Target, a glycosyl-hydrolase 97 C-terminal oligomerisation domain-containing protein from Bacteroidota: MKKVPTTWDETLFVEGYPGDYVVLARRKGNNWYIAGINAEKKPKKLKLTLPMLGGKIPLLYNTNKANEPIMQVMYVNKKGKVFVTMQPESGFVIVL
Starting binder, a nanobody: QVQLQESGGGLVQAGGSLRLSCVASGRLSGNYPRVWFRQAPGKERKFVAAIARGNTSYAESVKGRFTISRDNAKNTVHLQMNSLKPEDTAVYYCHSRDYSRGEDYWGKGTQVTVSS

Modelled complex:
């Protein structure tokens, strides 16, 4: 099964600016999905605080400089600090 | 059902080495992280190392001394522990999460004891 939920138990605005980028966090049951979209034509480095990921091992799906999909495993400290770089006109998803 | 089984624990003198193994059975995707945690007496369970699709992550306290690796053909993950210290004494647990179902799986643990 490759389905993302079509309904959510919780939706949070994490950060963003219109026309620039947006990061949202959504929860269904015990699963979290943090998605970011960079609408600009330049890379954007983000420092995020995501308490729901603290002490957990989420998967990061992102895009490298060659515009190729990549996946990384990440340990998130208990303070929930996460660093993600979005390529131009691309995005990421963190799955827990 | 996913079942995780650890092996390779034991008693070793400080400075020595041990190699832990975690074998998974059942429907666990090979792309999901396999994670080692440890729990010392009277303390909470703490992250040690994780691997997914060749990407690795380590706790600062074990960096440079421990190496995690994966044998996908045997659905087995190894933790090579070198330069062991008494502070590494703990029960070591293997963990995985089914990210599609939101389900966590834990092994029963293997004891590692490092004598000074």
């Amino acid at each position: 099964m490759k389905k993302v939920p079509t309904t959510w138990d919780e939706t949070l605005f994490v950060e963003g600016y219109p026309g620039d980028y947006v990061v949202l966090a959504r929860r269904k049951g015990n699963n979290w999905y943090i998605a970011g979209i960079n609408a600009e034509k330049k890379p954007k480095k983000l420092k995020l605080t995501l308490p729901m990921l603290g002490g957990k091992i989420p998967l990061l799906y992102n895009t490298n400089k060659a515009n190729e999909p990549i996946m990384q495993v990440m340990y998130v400290n208990k303070k929930g600090k996460v660093f993600v770089t979005m390529q131009p006109e691309s995005g990421f998803v963190i799955v827990l | 059902q996913v079942q995780l089984q650890e092996s390779g624990g034991g008693l070793v003198q400080a400075g020595g080495s041990l190699r832990l193994s975690c074998v998974a059975s059942g429907r666990l995707s090979g792309n999901y992280p396999r994670v080692w945690f440890r729990q010392a007496p009277g303390k909470e369970r703490k992250f040690v190392a994780a691997i997914a699709r060749g990407n690795t992550s380590y706790a600062e306290s074990v960096k440079g001394r421990f190496t995690i690796s994966r044998d996908n053909a045997k659905n087995t993950v190894h933790l090579q522990m070198n330069s062991l210290k008494p502070e590494d004494t703990a029960v070591y647990y293997c963990h995985s999460r089914d990210y599609s179902r939101g389900e966590d799986y834990w092994g029963k643990g293997t004891q590692v004891t490092v004598s000074s």

Both chains are numbered sequentially from their first residue, so the nanobody numbers do not follow an antibody scheme. The effects described here were computed by a structure prediction model, not measured, and real binding may differ.

The target site is mostly a strand surface. L59, Y61, M71, V73, V95 and L96 give it a hydrophobic character, with the polar N31 and Q72 among them. Loops at its edges add N30, G55, I57, P58, M74, Y75 and the positively charged K78.

In the starting model, all three CDRs of the binder met this surface. In CDR1, P33 lay against target L59 and V73, and V35 against I57. In CDR2, A52 and R53 touched M71, A52 also reached V73, and N55 hydrogen-bonded to the backbone of M71. In CDR3, the side chain of R97 bonded to the backbone of N30, while Y99 covered L59, V95 and L96 and bonded to the backbone of I57. Two framework residues also took part: E44 formed a salt bridge with K78, and F47 met I57 and Y75.

Step 1: positions 52 and 55

The changes were A to F at position 52 and N to S at position 55, both in CDR2. Together they were predicted to be highly advantageous, and both were carried into the baseline. A52 had touched target M71 and V73; F52 covered these and L59 as well. S55 kept its contact with Q72, but its side-chain hydrogen bond moved from the backbone of M71 to that of V73. The larger aromatic ring probably suits this hydrophobic patch, though the two changes were not separated.

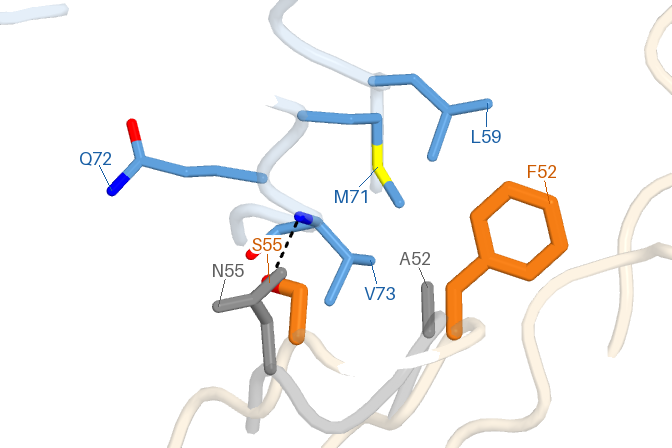
Close-up of A52F and N55S with target residues L59, M71, Q72 and V73; the old side chains are gray, the new ones orange and the target blue. Dashes in these pictures mark polar contacts in a single prediction; a bond that most other predictions lack is treated as absent in the text.

Step 2: positions 55 and 100

Here S became D at position 55 in CDR2, and S became M at position 100 in CDR3. Predicted affinity fell sharply, and the baseline was kept. S55 had rested on target Q72 and bonded to the backbone of V73; D55 only grazed M71. At position 100, the binder's backbone hydrogen bond to N31 was lost. A negative charge beside M71 and V73, with no positive partner, may have been costly, but the share of each change is unknown.

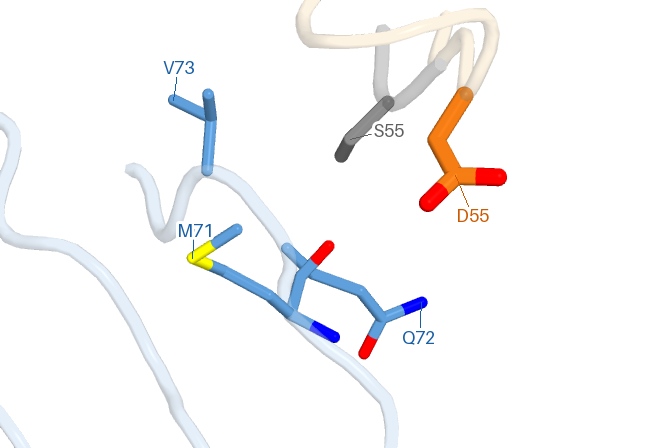
Close-up of S55D with target residues M71, Q72 and V73.

Step 3: positions 57, 97 and 99

The changes were S to Y at position 57 in CDR2, with R to W at position 97 and Y to W at position 99 in CDR3. The set was predicted to be severely damaging, so none was retained. In the baseline, S57 lightly touched target V73, M74 and Y75, R97 bonded to the backbone of N30 and met L96, and Y99 lay on L59 and L96. With the changes, the model could not place the binder with confidence, so no new contacts can be read. Three larger side chains may have been too much bulk for this interface.

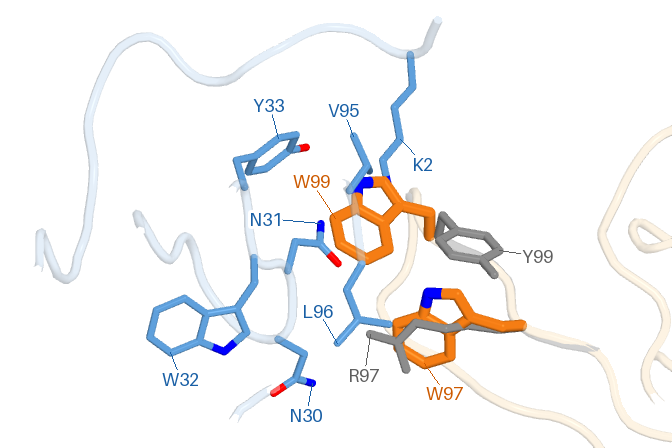
Close-up of Y99W and R97W, laid onto the earlier design's pose, with target residues K2, N30, N31, W32, Y33, V95 and L96.

Step 4: positions 51, 53 and 55

Three CDR2 residues changed: I to V at position 51, R to F at position 53 and S to A at position 55. Predicted affinity dropped by a large margin, and the baseline stood. R53 had lain against target M71, but F53 touched nothing on the target. A55 lost the bond to the backbone of V73, as expected of a side chain that cannot hydrogen-bond, and only brushed M71. V51 lost a slight contact with V73. In the framework, F37 gained Y75 while F47 lost I57.

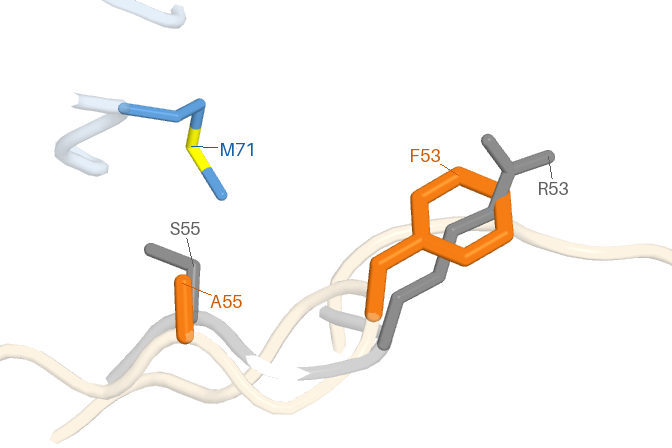
Close-up of S55A and R53F, with the old binder laid onto the new pose and target residue M71 drawn.

Step 5: positions 97 and 100

In CDR3, R became Y at position 97 and S became L at position 100. The pair was predicted to be strongly damaging, and the baseline did not move. R97 had bonded through its side chain to the backbone of target N30 and rested on L96, despite lying near the like-charged K56. S100 had offered a backbone hydrogen bond to N31. The modelled pose was now too uncertain to show what replaced them. Removing the positive charge at 97 or adding a greasy side chain at 100 could each have contributed.

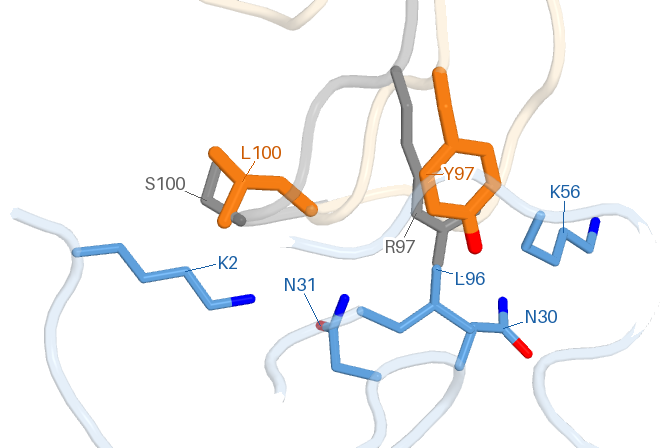
Close-up of R97Y and S100L with target residues K2, N30, N31, K56 and L96.

Step 6: positions 51, 52 and 55

The CDR2 changes were I to V at position 51, F to Y at position 52 and S to T at position 55. Together they brought a large predicted loss of affinity and were not adopted. F52 had covered target L59, M71 and V73; Y52 kept only M71. T55 no longer bonded to the backbone of V73 and barely met M71, and the unchanged R53 lost M71. Tyrosine's added polar group may fit this hydrophobic patch less well, but the changes came as a set.

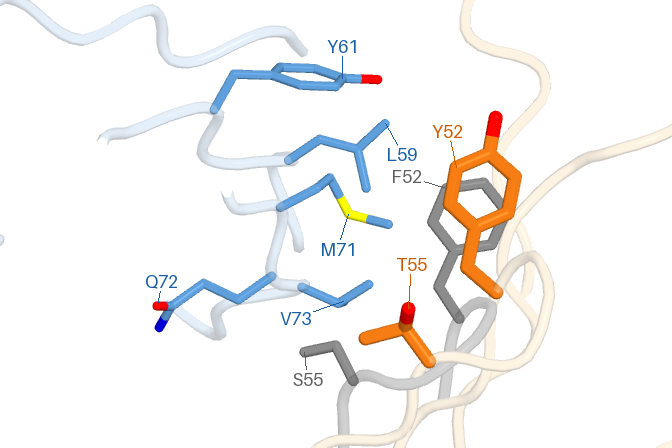
Close-up of F52Y and S55T with target residues L59, Y61, M71, Q72 and V73.

Step 7: positions 57, 97 and 100

This step joined S to N at position 57 in CDR2 with R to Y at position 97 and S to L at position 100 in CDR3. It was predicted to be far worse than the baseline, which was kept. Once more the binder had no reliable placement, so the fate of the light contacts of S57 with target V73, M74 and Y75 is unclear. The pair at 97 and 100 had already failed without the change at 57, so this result says little about asparagine there.

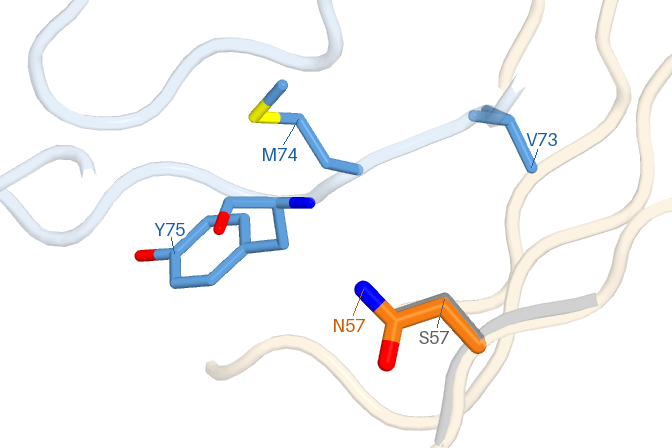
Close-up of S57N, laid onto the earlier design's pose, with target residues V73, M74 and Y75.

Step 8: positions 56, 57 and 100

The changes were T to I at position 56 and S to N at position 57 in CDR2, and S to R at position 100 in CDR3. Predicted affinity rose clearly, and all three joined the baseline. Where S57 had only grazed the target, N57 bonded through its side chain to the backbone of V73. I56 touched V73 as lightly as T56 had, and position 100 kept its backbone bond to N31. F52 lost V73 but kept its other contacts. The new polar contact at 57 is a plausible source of the gain, though not an isolated one.

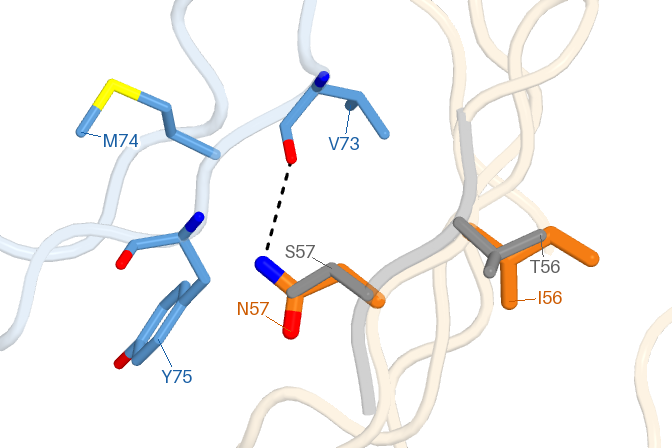
Close-up of S57N and T56I with target residues V73, M74 and Y75.

Step 9: positions 50 and 97

A became L at position 50 in CDR2, and R became G at position 97 in CDR3. This was predicted to be highly damaging, leaving the baseline as it was. The binder settled in a different pose. A50 had lain on target V73, whereas L50 met I57. G97 touched nothing, so the contacts of R97 with N30 and L96 were gone, as expected when a long charged side chain is removed. Which change shifted the pose cannot be told.

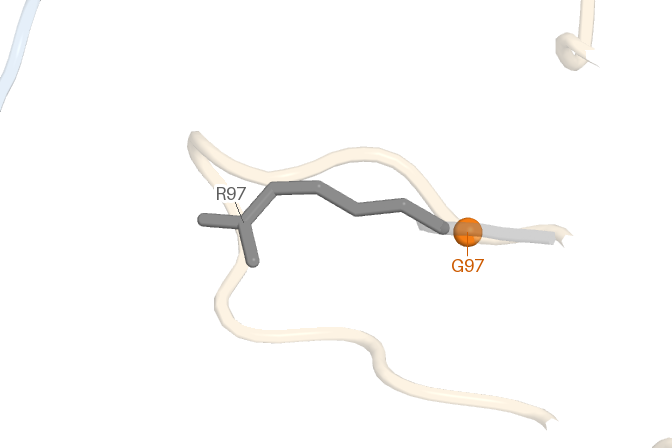
Close-up of R97G, with the old binder laid onto the new pose and no target residue near enough to be drawn.

Step 10: positions 31, 32 and 103

The changes were N to A at position 31 and Y to R at position 32 in CDR1, and E to K at position 103 in CDR3. Predicted affinity fell steeply, and none was kept. None of these residues touched the target before or after. Elsewhere, N57 lost its bond to the backbone of target V73, R97 its bond to that of N30, and F47 its contact with I57. H95 gained I57 and Y99 gained P58. The changes made the binder more positive, which may matter near a lysine-bearing target, but the contacts do not show how the effect arose.

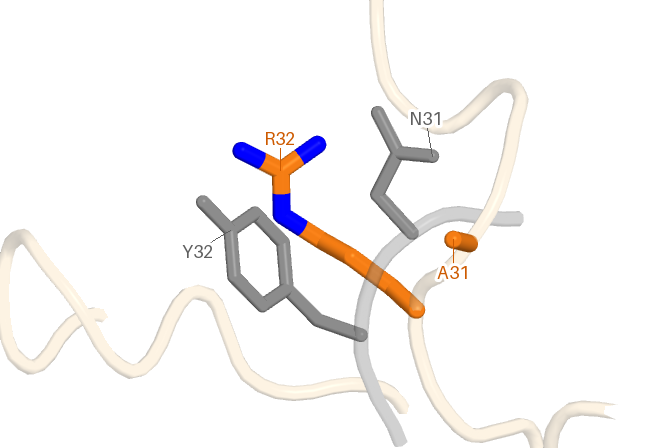
Close-up of Y32R and N31A, with no target residue near enough to be drawn.

Step 11: positions 33 and 102

P became Y at position 33 in CDR1, and G became A at position 102 in CDR3. The two were predicted to be very damaging together, and the baseline remained. P33 had lain on target V73, and G102 had made a backbone hydrogen bond to N31. Neither contact could be traced afterwards, because the model gave no dependable pose. The much larger tyrosine may have crowded position 33, but the change at 102 is an equally open explanation.

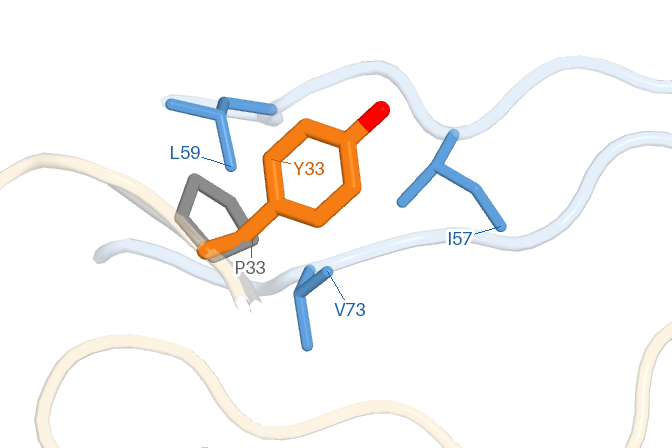
Close-up of P33Y, laid onto the earlier design's pose, with target residues I57, L59 and V73.

Step 12: positions 33, 54 and 101

The changes were P to V at position 33 in CDR1, G to S at position 54 in CDR2 and R to S at position 101 in CDR3. The set was predicted to be advantageous, by a clear margin, and became part of the baseline. V33 touched target I57 and V73 only lightly, S54 touched nothing, and S101 grazed N31 as R101 had. The gains lay elsewhere: F52 and N57 both met V73, and Y99 reached P58. Positions 100 and 102 lost their backbone bonds to N31. Better hydrophobic cover may have outweighed that loss, but no single change can be credited.

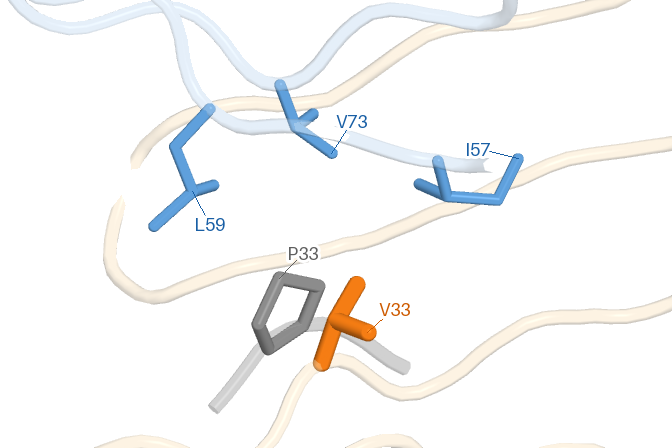
Close-up of P33V with target residues I57, L59 and V73.

Step 13: positions 52, 55 and 102

F became L at position 52 and S became Y at position 55, both in CDR2, while G became D at position 102 in CDR3. A large fall in affinity was predicted, and the baseline held. F52 had covered target L59, M71 and V73, and S55 had met M71, Q72 and V73 while bonding to the backbone of V73. No trustworthy pose remained to show their replacements. The loss of the aromatic ring at 52 and the added bulk at 55 are both possible causes.

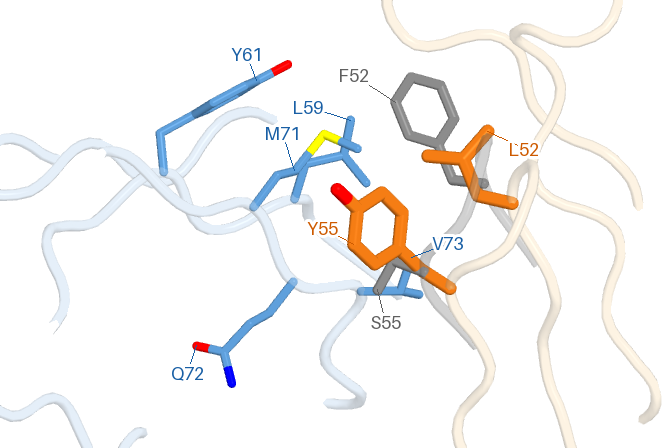
Close-up of F52L and S55Y with target residues L59, Y61, M71, Q72 and V73.

Step 14: positions 52, 99 and 102

The changes were F to W at position 52 in CDR2, with Y to F at position 99 and G to D at position 102 in CDR3. They were predicted to be far less favorable than the baseline, and were dropped. W52 still covered target L59, M71 and V73, and D102 gained a salt bridge with K2. F99, however, kept only P58 and L59, losing V95, L96 and the bonds to I57 and N31. Phenylalanine lacks the hydroxyl that lets tyrosine hydrogen-bond through its side chain, which may explain part of the loss. R97 also lost its bond to N30.

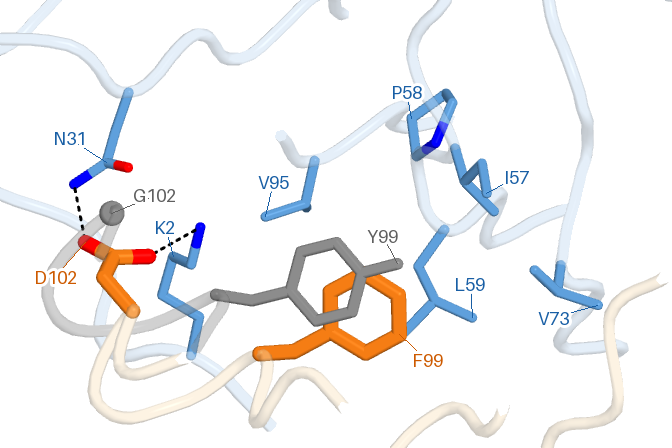
Close-up of Y99F and G102D with target residues K2, N31, I57, P58, L59, V73 and V95.

Step 15: positions 50, 55 and 102

In CDR2, A became R at position 50 and S became N at position 55; in CDR3, G became S at position 102. Together they were predicted to be strongly damaging, so the baseline carried on unchanged. A50 had lightly touched target I57 and V73, both hydrophobic, and S55 had bonded to the backbone of V73. The new pose was not reliable enough to read. A large charged side chain at 50 seems a poor match for those neighbors, though the other two changes may have contributed.

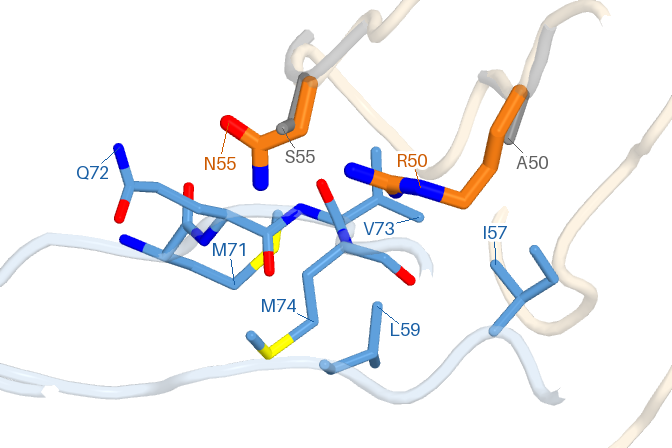
Close-up of A50R and S55N, laid onto the earlier design's pose, with target residues I57, L59, M71, Q72, V73 and M74.

Step 16: positions 97, 100 and 101

Three CDR3 residues changed: R to H at position 97, R to Y at position 100 and S to N at position 101. The set was predicted to be tolerated, with affinity about level, and the baseline was not replaced. H97 stayed on target L96 but lost the side-chain bonds of R97 to the backbones of N30 and L96. Y100 gained contact with K2 and a backbone bond to it, and the unchanged D104 formed a salt bridge with K56. F37 lost I57. The gains and losses may roughly have cancelled.

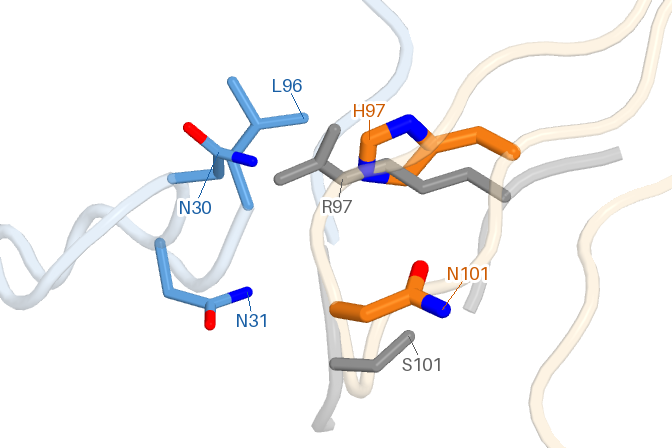
Close-up of R97H and S101N with target residues N30, N31 and L96.

Step 17: positions 35, 57 and 97

The changes were V to G at position 35 in CDR1, N to A at position 57 in CDR2 and R to K at position 97 in CDR3. Predicted affinity fell clearly, though less than in the steepest drops, and the baseline was retained. G35, with no side chain, lost target I57. A57 still met V73 but could not keep the side-chain bond to its backbone. K97 stayed on L96 without the bonds to N30 and L96. Y99 lost its backbone bond to N31, while A50 gained I57. Several small losses probably added up.

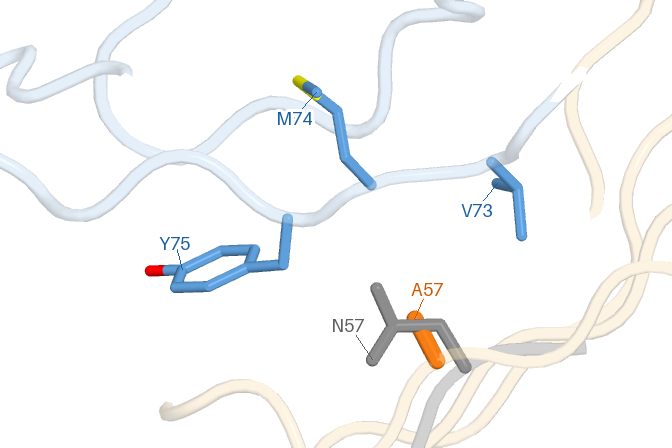
Close-up of N57A with target residues V73, M74 and Y75.

Step 18: positions 52, 53 and 55

In CDR2, F became V at position 52, R became Y at position 53 and S became V at position 55. This was predicted to be severely damaging, and the baseline stayed in place. F52 had covered target L59, M71 and V73, R53 had lain on M71, and S55 had bonded to the backbone of V73. The model found no convincing pose for the changed binder. Valine is smaller than phenylalanine at 52 and cannot hydrogen-bond through its side chain at 55, so both changes may have hurt.

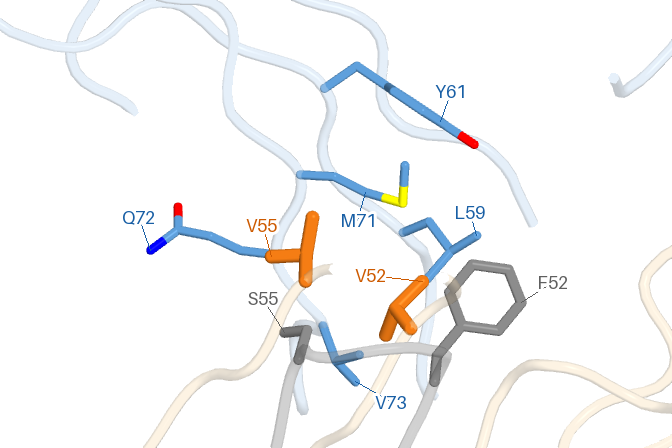
Close-up of F52V and S55V with target residues L59, Y61, M71, Q72 and V73.

The final design

The best design overall was the baseline set at step 12, which carries F52, S55, I56, N57, R100, V33, S54 and S101. It is predicted to be far better than the starting binder.

Final binder: QVQLQESGGGLVQAGGSLRLSCVASGRLSGNYVRVWFRQAPGKERKFVAAIFRSSINYAESVKGRFTISRDNAKNTVHLQMNSLKPEDTAVYYCHSRDYRSGEDYWGKGTQVTVSS

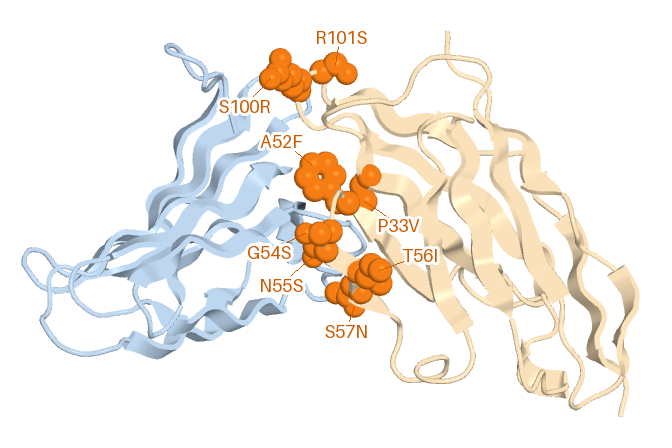
The whole final complex, with the target pale blue, the binder pale orange and the side chains that differ from the start shown as orange spheres.

What this target wants from a binder

The predictions favor a hydrophobic center ringed by precise polar contacts. Position 52 carries much of that center, against target L59, M71 and V73. Phenylalanine is the favored residue there: tyrosine, leucine, tryptophan and valine all appeared in sets that fell far behind, although tryptophan kept the same contacts. Beside it, position 55 favors serine, small and able to bond to the backbone of V73. Aspartate, alanine, threonine, tyrosine, asparagine and valine all came with large losses once F52 was in place.

Position 57 favors asparagine, which also bonds to the backbone of V73. At position 99, tyrosine combines a broad aromatic face over P58, L59, V95 and L96 with a side-chain bond to I57; the sets with tryptophan or phenylalanine fared much worse. Position 97 favors arginine, which reaches the backbones of N30 and L96. Histidine was tolerated in one set, lysine came with a clear loss, and tryptophan, tyrosine and glycine with large ones.

Around these, a small hydrophobic residue suits positions 33 and 35, facing I57 and V73. E44, paired with K78, and F47, on I57 and Y75, were never changed, so their worth is untested, but their contacts are worth keeping.

What to avoid is bulk or charge at position 50, greasy residues at position 100, and replacements for glycine at position 102, where alanine, serine and aspartate all appeared in sets with large losses. Residues away from the contact surface deserve care too, as step 10 suggests. Every step changed at least two residues, so these preferences describe patterns across sets, not the proven effect of any one residue.